# Substitutions in a nanobody designed against a bacterial diphosphokinase

The target was 2-amino-4-hydroxy-6-hydroxymethyldihydropteridine diphosphokinase from Bacillota.

Target sequence: MSRAVLSLGSNLGDREKNIRGAIRSLSLLPHTNCLKISDIYETEPVGFADQPLFLNAAAIIETQLTPHALLGACLGIEAALGRVRKFQNGPRVIDIDLLVYENITLNHSELTLPHPRMGERGFVLVPLADLFPDGNVLGFDFSRAIQRKKHDGVRKYKIPSP

Starting nanobody, numbered sequentially along the chain: EVQLQASGGGLVQPGGSLRLSCAASGITISDYVMSWYRQAPGKQREVVATIFDNGLTIYQDSVEGRFTISRDMAKNTVYLQMNSLKPEDTAVYFCNAIDRENPRLNYWGQGTQVTVSS

Predicted complex (target, then binder):
């Protein structure tokens, strides 16, 4: 079993339901458990300001899936949940990004780990700080990125009562 | 030393309600991912509901809106309130705890039988 860190995002439809649905789908993957979820944050879109606001969260999973198998599974879940991309950085039902896979560094055309732009994205780093307050993300040091990232355009989303 | 004591099962008519309890000892439930699983005869064990340390809850599609997972930290107990029960909910229900810092620490309670039949 290896641990991995995922970023989840949604700005179409019932965004909270989409985030929860993605977490449920990840928990159904073979030999995979979700260990921890960040709080949900509402964030301003990157690129087109004319989009609805995102909900974003981060998750820690454990899995026996290899990094590429896990990537394929994430892409499959996005497709099954109705991912819509009309243009780069456009609105999405659900977006699931593989950020870090424990003890694995990859630089392949289909998969780069750690994710090459995670250290630049407040909508990734703010939820990650819930899971890794010291900035040590499964052995990869993001402490400076987390310390420097301001909460501009990122705010905690109130979780509805059951 | 870790024990998860599941209780509250029984025989109930369709449309009825039951409340399952999972009393934990040897762990503090706020440090764990707590789940209810169920296993019907001839089927694989499946996750029904999960509550994370921050209180976020996830449900299987077939039970969402009917079942509610909750915690009582003072009693160190996890609950599954099951409403509008259907015959297809008939199964043995299991409580599960996973340590999010050390997931090899994965604990199971004994099952409690839920039977929904007219």
């Amino acid at each position: 079993m290896s641990r991995a860190v995922l970023s989840l995002g949604s700005n179409l439809g019932d965004r909270e339901k989409n985030i929860r649905g993605a977490i449920r789908s990840l928990s159904l993957l073979p030999h995979t458990n979700c260990l921890k979820i960040s709080d949900i944050y509402e964030t301003e879109p990157v690129g087109f300001a004319d989009q609805p606001l995102f909900l974003n969260a981060a998750a820690i999973i454990e899995t026996q899936l290899t990094p590429h198998a896990l990537l394929g599974a994430c892409l499959g879940i996005e497709a099954a949940l109705g991912r819509v991309r009309k243009f780069q950085n456009g609105p999405r039902v659900i977006d699931i990004d593989l950020l870090v896979y424990e003890n694995i560094t990859l630089n392949h055309s289909e998969l780069t780990l750690p994710h090459p732009r995670m250290g630049e994205r407040g909508f990734v780093l703010v939820p990650l700080a819930d899971l890794f307050p010291d900035g040590n993300v499964l052995g990869f040091d993001f402490s400076r990125a987390i310390q420097r990232k301001k909460h501009d355009g990122v705010r905690k989303y109130k979780i509805p009562s059951p | 030393e870790v024990q998860l004591q599941a209780s509250g099962g029984g025989l109930v008519q369709p449309g009825g309600s039951l409340r399952l309890s999972c009393a934990a000892s040897g762990i503090t439930i706020s440090d764990y991912v707590m789940s209810w699983y169920r296993q019907a005869p001839g089927k694989q064990r499946e996750v029904v509901a999960t509550i994370f340390d921050n209180g976020l809850t996830i449900y299987q599609d077939s039970v969402e809106g009917r079942f509610t997972i909750s915690r009582d930290m003072a009693k160190n107990t996890v609950y599954l309130q099951m409403n509008s029960l259907k015959p297809e909910d008939t199964a043995v229900y299991f409580c599960n705890a996973i340590d999010r810092e050390n997931p090899r620490l994965n604990y199971w309670g004994q099952g409690t039988q839920v039977t929904v039949s007219s």

All structures and binding effects described here were computed rather than measured.

Candidate 1. Under the substitution of proline 103 to leucine in the binder's CDR3, interaction with the target was predicted to be strongly disfavoured. Pro103 had rested against the target's Leu35 and Glu62. The variant could not be placed reliably, so its contacts offered no explanation. The starting sequence remained the working design.

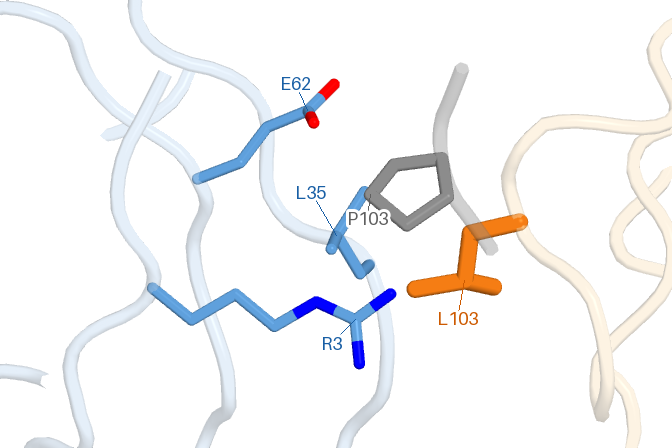
Proline 103 to leucine near target Arg3, Leu35 and Glu62, with the old side chain gray, the new one orange and target residues blue. In every panel, a dashed line is a polar contact in that particular model; some don't hold up in repeat predictions, and the text doesn't count them.

Candidate 2. For this binder, phenylalanine 52 to leucine in CDR2, together with proline 103 to glycine, greatly hindered predicted binding. Phe52 had covered the target's Ile23, Cys34, Leu35 and Ile37. No dependable binding mode emerged, and either the lost aromatic ring or a looser CDR3 could have been responsible. Neither substitution was kept.

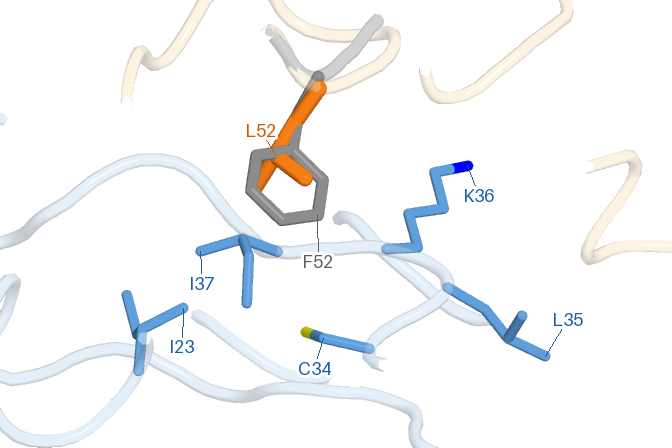
Phenylalanine 52 to leucine, laid onto the earlier pose, near target Ile23, Cys34, Leu35, Lys36 and Ile37.

Candidate 3. With phenylalanine 52 to tyrosine and isoleucine 98 to leucine in place, the binder was predicted to outperform the working design. Tyr52 kept an aromatic ring against the target's Cys34 and Ile37, while in CDR3, Leu98 settled against target Asn33, which isoleucine had only grazed. The binder's Arg100 and Glu101 gained backbone hydrogen bonds to target Arg3, although its Leu56 left target Ile40. The credit could not be divided, and both substitutions were carried forward.

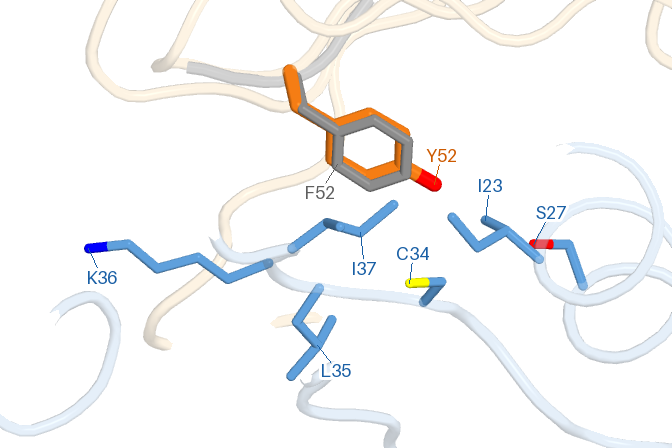
Phenylalanine 52 to tyrosine near target Ile23, Ser27, Cys34, Leu35, Lys36 and Ile37.

Candidate 4. What arginine 100 to aspartate and proline 103 to tyrosine did, both in CDR3, was sharply reduce predicted binding. Arg100 had lain against the target's Leu35, close to the like charge of its Lys36. Aspartate might have seemed a natural partner for that lysine, but combined with a bulky ring at 103 it yielded no trustworthy complex. The pair was dropped.

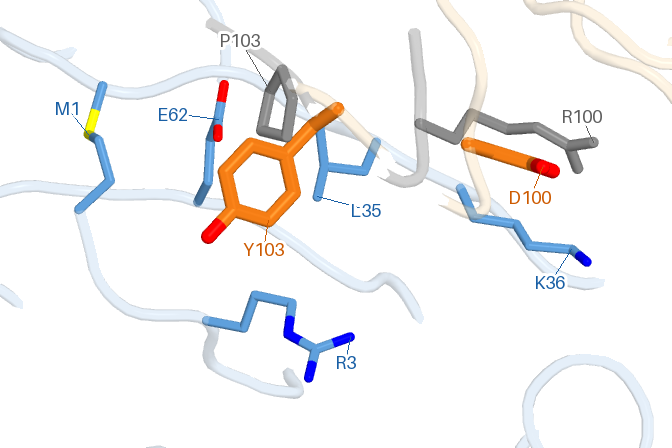
Proline 103 to tyrosine and arginine 100 to aspartate near target Met1, Arg3, Leu35, Lys36 and Glu62.

Candidate 5. Under arginine 100 to alanine and proline 103 to leucine, interaction was predicted to be favoured. Ala100 removed the positive charge beside the target's Lys36 and hydrogen-bonded to that residue through the backbone. Leu103 nestled against target Leu35, Lys36 and Ile60, with a backbone hydrogen bond to Arg3. The binder's Tyr52 gained a hydrogen bond to the backbone of target Cys34, while the links from Leu98 to target Asn33 and Glu101 to target Arg3 lapsed. Given candidate 1, leucine's value apparently depended on its surroundings, perhaps on room freed by alanine. This became the working design.

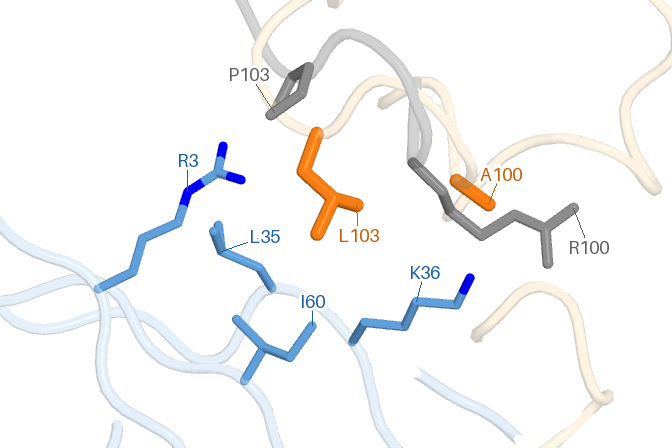
Proline 103 to leucine and arginine 100 to alanine, with the old binder laid onto the new pose, near target Arg3, Leu35, Lys36 and Ile60.

Candidate 6. Isoleucine 58 to aspartate in CDR2, with leucine 103 to valine, severely hindered predicted binding. Ile58 had lain along the target's helix at Arg20, Ile23 and Arg24. The variant's position was uncertain, but aspartate may have spoiled a hydrophobic contact despite the nearby arginines, or valine may have fallen short of target Ile60. Both were discarded.

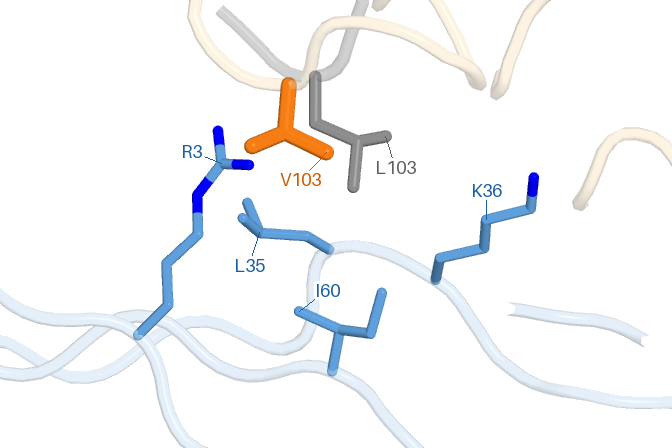
Leucine 103 to valine, laid onto the earlier pose, near target Arg3, Leu35, Lys36 and Ile60.

Candidate 7. With asparagine 54 to aspartate in CDR2, the binder was predicted to fall far below the working design. Asn54 had hydrogen-bonded to the backbone of the target's Ile37 and Ser38, and to its Asp39. No reliable complex formed in the model, probably because aspartate lacks the amide's hydrogen-bond donor and brings a negative charge toward Asp39. Asparagine stayed.

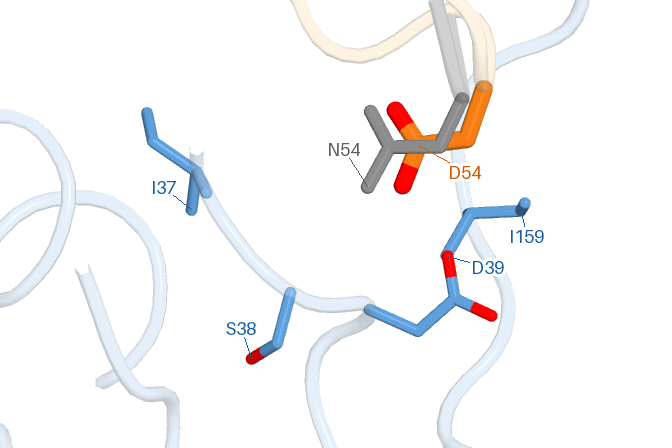
Asparagine 54 to aspartate, laid onto the earlier pose, near target Ile37, Ser38, Asp39 and Ile159.

Candidate 8. What asparagine 54 to leucine and isoleucine 58 to tryptophan did was cut predicted binding steeply, leaving the binder's placement unresolved. A leucine side chain cannot make asparagine's hydrogen bonds, and tryptophan may have crowded the target's helix. Their effects could not be separated, and neither was retained.

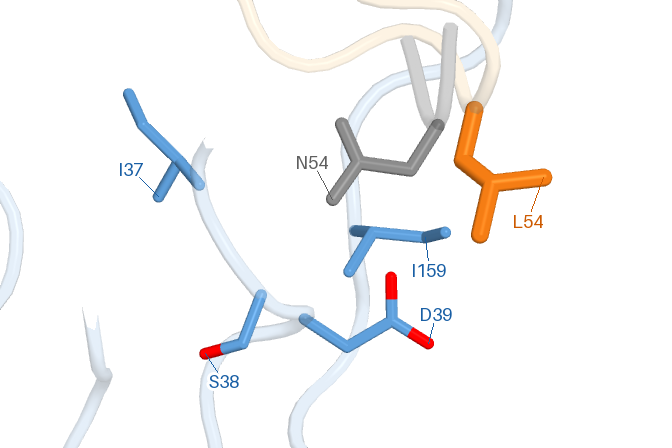
Asparagine 54 to leucine, laid onto the earlier pose, near target Ile37, Ser38, Asp39 and Ile159.

Candidate 9. Under leucine 56 to tryptophan in CDR2, interaction was predicted to be disfavoured. Leu56 had touched the target's Arg20 and Ile37, and the larger ring reached Ile19 and Ile40 as well. However, the binder's Ile58 lost contact with target Arg24, suggesting that the added bulk disturbed the neighbouring fit. Leucine was kept.

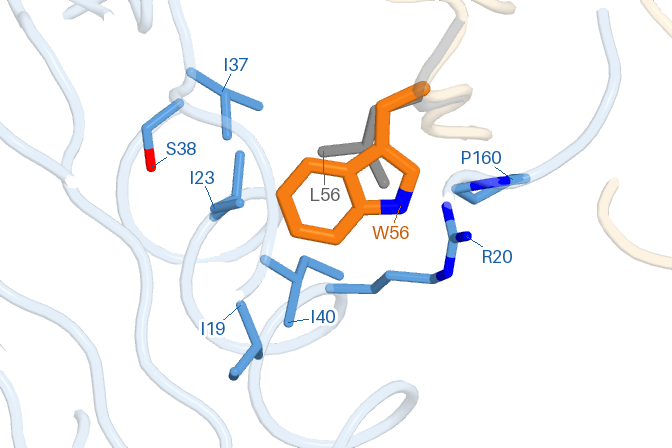
Leucine 56 to tryptophan near target Ile19, Arg20, Ile23, Ile37, Ser38, Ile40 and Pro160.

Candidate 10. For this binder, asparagine 106 to arginine in CDR3 helped predicted binding. Asn106 had made no lasting contact, whereas the long, positive arginine formed a salt bridge with the target's Glu62. The binder's Asn102 also gained a backbone hydrogen bond to target Arg3. Arginine seemed to add an attraction without displacing anything, and it joined the working design.

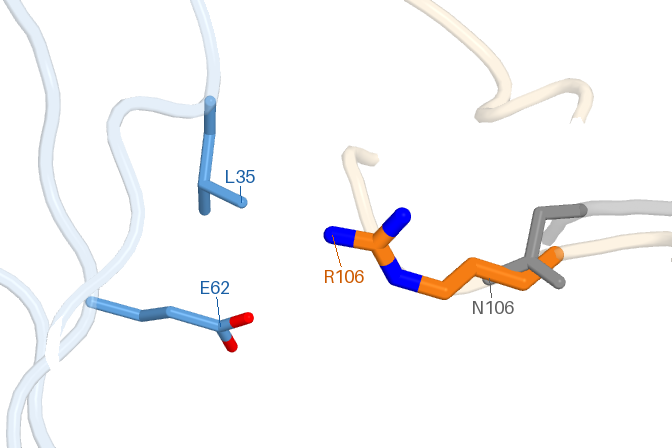
Asparagine 106 to arginine near target Leu35 and Glu62.

Candidate 11. With leucine 56 to histidine and, in CDR3, arginine 104 to threonine, the binder was predicted to underperform the working design badly. Arg104 had pressed against the target's like-charged Arg3, so removing it looked reasonable. Polar histidine may have suited target Ile37 poorly, but without a credible model of the complex, the cause stayed open. Neither was adopted.

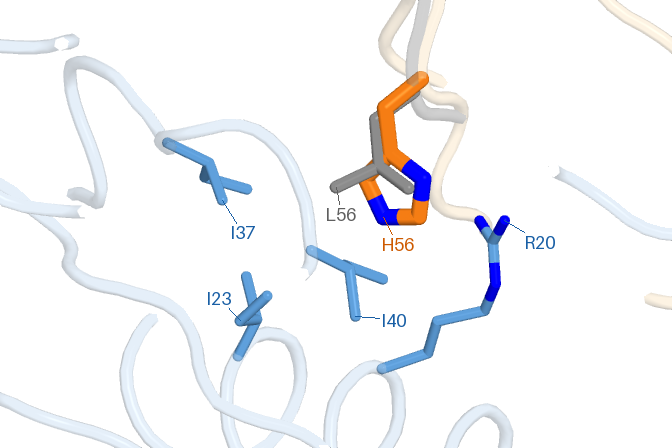
Leucine 56 to histidine, laid onto the earlier pose, near target Arg20, Ile23, Ile37 and Ile40.

Candidate 12. What alanine 100 to isoleucine and asparagine 102 to tyrosine did in CDR3 was greatly weaken predicted binding. Their backbone hydrogen bonds to the target's Lys36 and Arg3 disappeared, with Ile100 only brushing target Leu35 and Tyr102 finding no stable partner. The binder shifted, costing Tyr52 and Asn54 their hydrogen bonds to target Cys34 and Ser38, respectively. The larger side chains probably did not fit, and both were set aside.

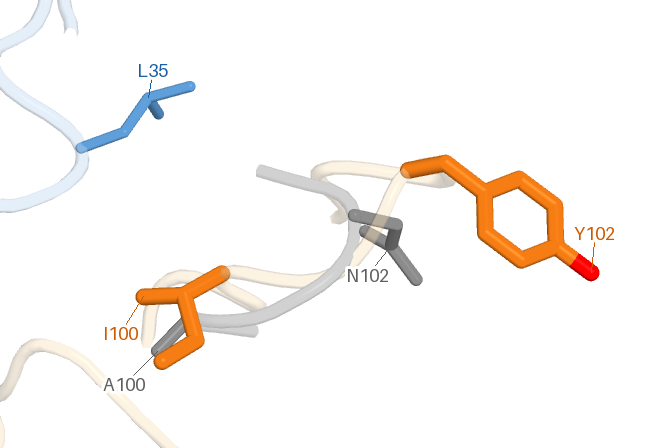
Asparagine 102 to tyrosine and alanine 100 to isoleucine, with the old binder laid onto the new pose, near target Leu35.

Candidate 13. Under aspartate 53 to tryptophan in CDR2 and leucine 98 to phenylalanine, interaction was predicted to be heavily disfavoured. Asp53 had formed a salt bridge with the target's Lys36, and Leu98 by now sat against target Leu35. The variant could not be positioned with confidence, possibly because of the lost charge or the bulk of either ring. The working design was unchanged.

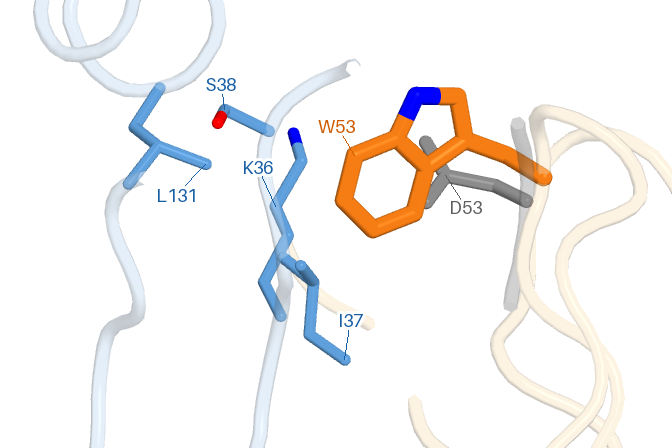
Aspartate 53 to tryptophan, laid onto the earlier pose, near target Lys36, Ile37, Ser38 and Leu131.

Candidate 14. Arginine 104 to aspartate helped predicted binding. It replaced a like-charge encounter with the target's Arg3 by a salt bridge. That apparently outweighed the loss of the binder's Asp53 bridge and Leu103 contact with target Lys36, and of its Asn102 hydrogen bond to target Arg3. The substitution was carried forward.

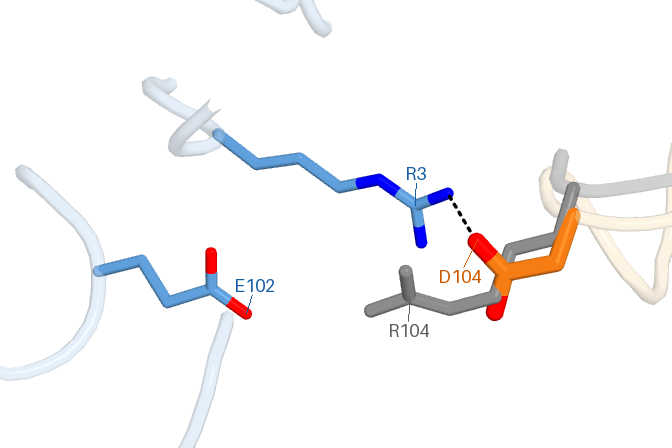
Arginine 104 to aspartate near target Arg3 and Glu102.

Candidate 15. With asparagine 54 to serine and aspartate 104 to isoleucine, the binder was predicted to trail the working design by a wide margin. The shorter serine lost asparagine's hydrogen bonds and only skimmed the target's Asp39, while isoleucine gave up the salt bridge to target Arg3. Renewed contacts from the binder's Leu103 to target Lys36 and Arg106 to target Glu62 evidently did not compensate. Both substitutions were rejected.

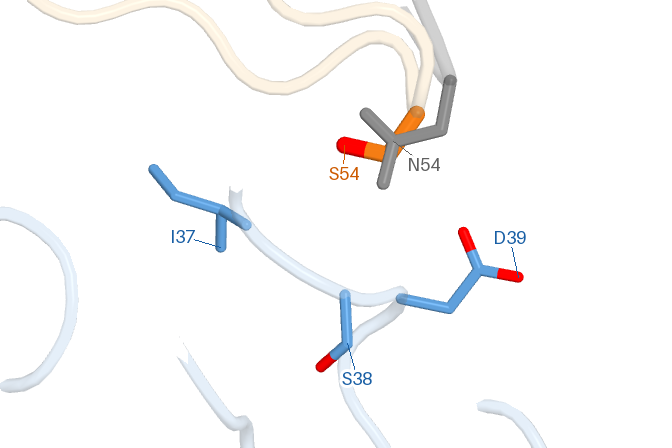
Asparagine 54 to serine near target Ile37, Ser38 and Asp39.

The best design overall was candidate 14, carrying Tyr52, Leu98, Ala100, Leu103, Asp104 and Arg106. It was predicted to bind far better than the starting nanobody, with a confidently modelled interface.

Final sequence: EVQLQASGGGLVQPGGSLRLSCAASGITISDYVMSWYRQAPGKQREVVATIYDNGLTIYQDSVEGRFTISRDMAKNTVYLQMNSLKPEDTAVYFCNALDAENLDLRYWGQGTQVTVSS

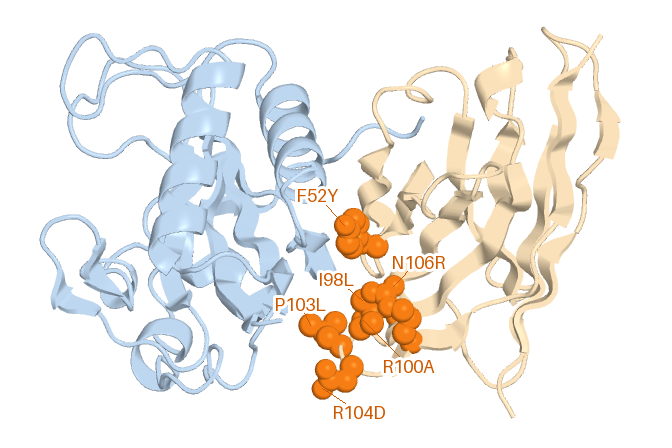
The whole final complex, with the target pale blue, the binder pale orange and side chains that differ from the start as orange spheres.

Against the target's strand from Cys34 to Ile37, the predictions favoured an aromatic Tyr52 able to hydrogen-bond to the backbone, a small Ala100, and leucines at 98 and 103 covering target Leu35. At the adjoining target loop, they favoured the neutral amide of Asn54. Along the target's helix, they favoured medium aliphatic side chains at binder positions 56 and 58, supported by backbone hydrogen bonds from Thr57 and Tyr59 and by salt bridges from framework Asp61 and Glu64 to target Arg24.

The predictions also favoured complementary charges on CDR3: aspartate at 104 facing target Arg3, and arginine at 106 near target Glu62, although the latter bridge did not persist in the final model. They argued against arginine facing target Arg3, aspartate at 54 and tryptophan at 56. Bulky replacements at binder positions 53, 58, 98, 100 and 102 also looked risky, though these were tried only alongside other substitutions.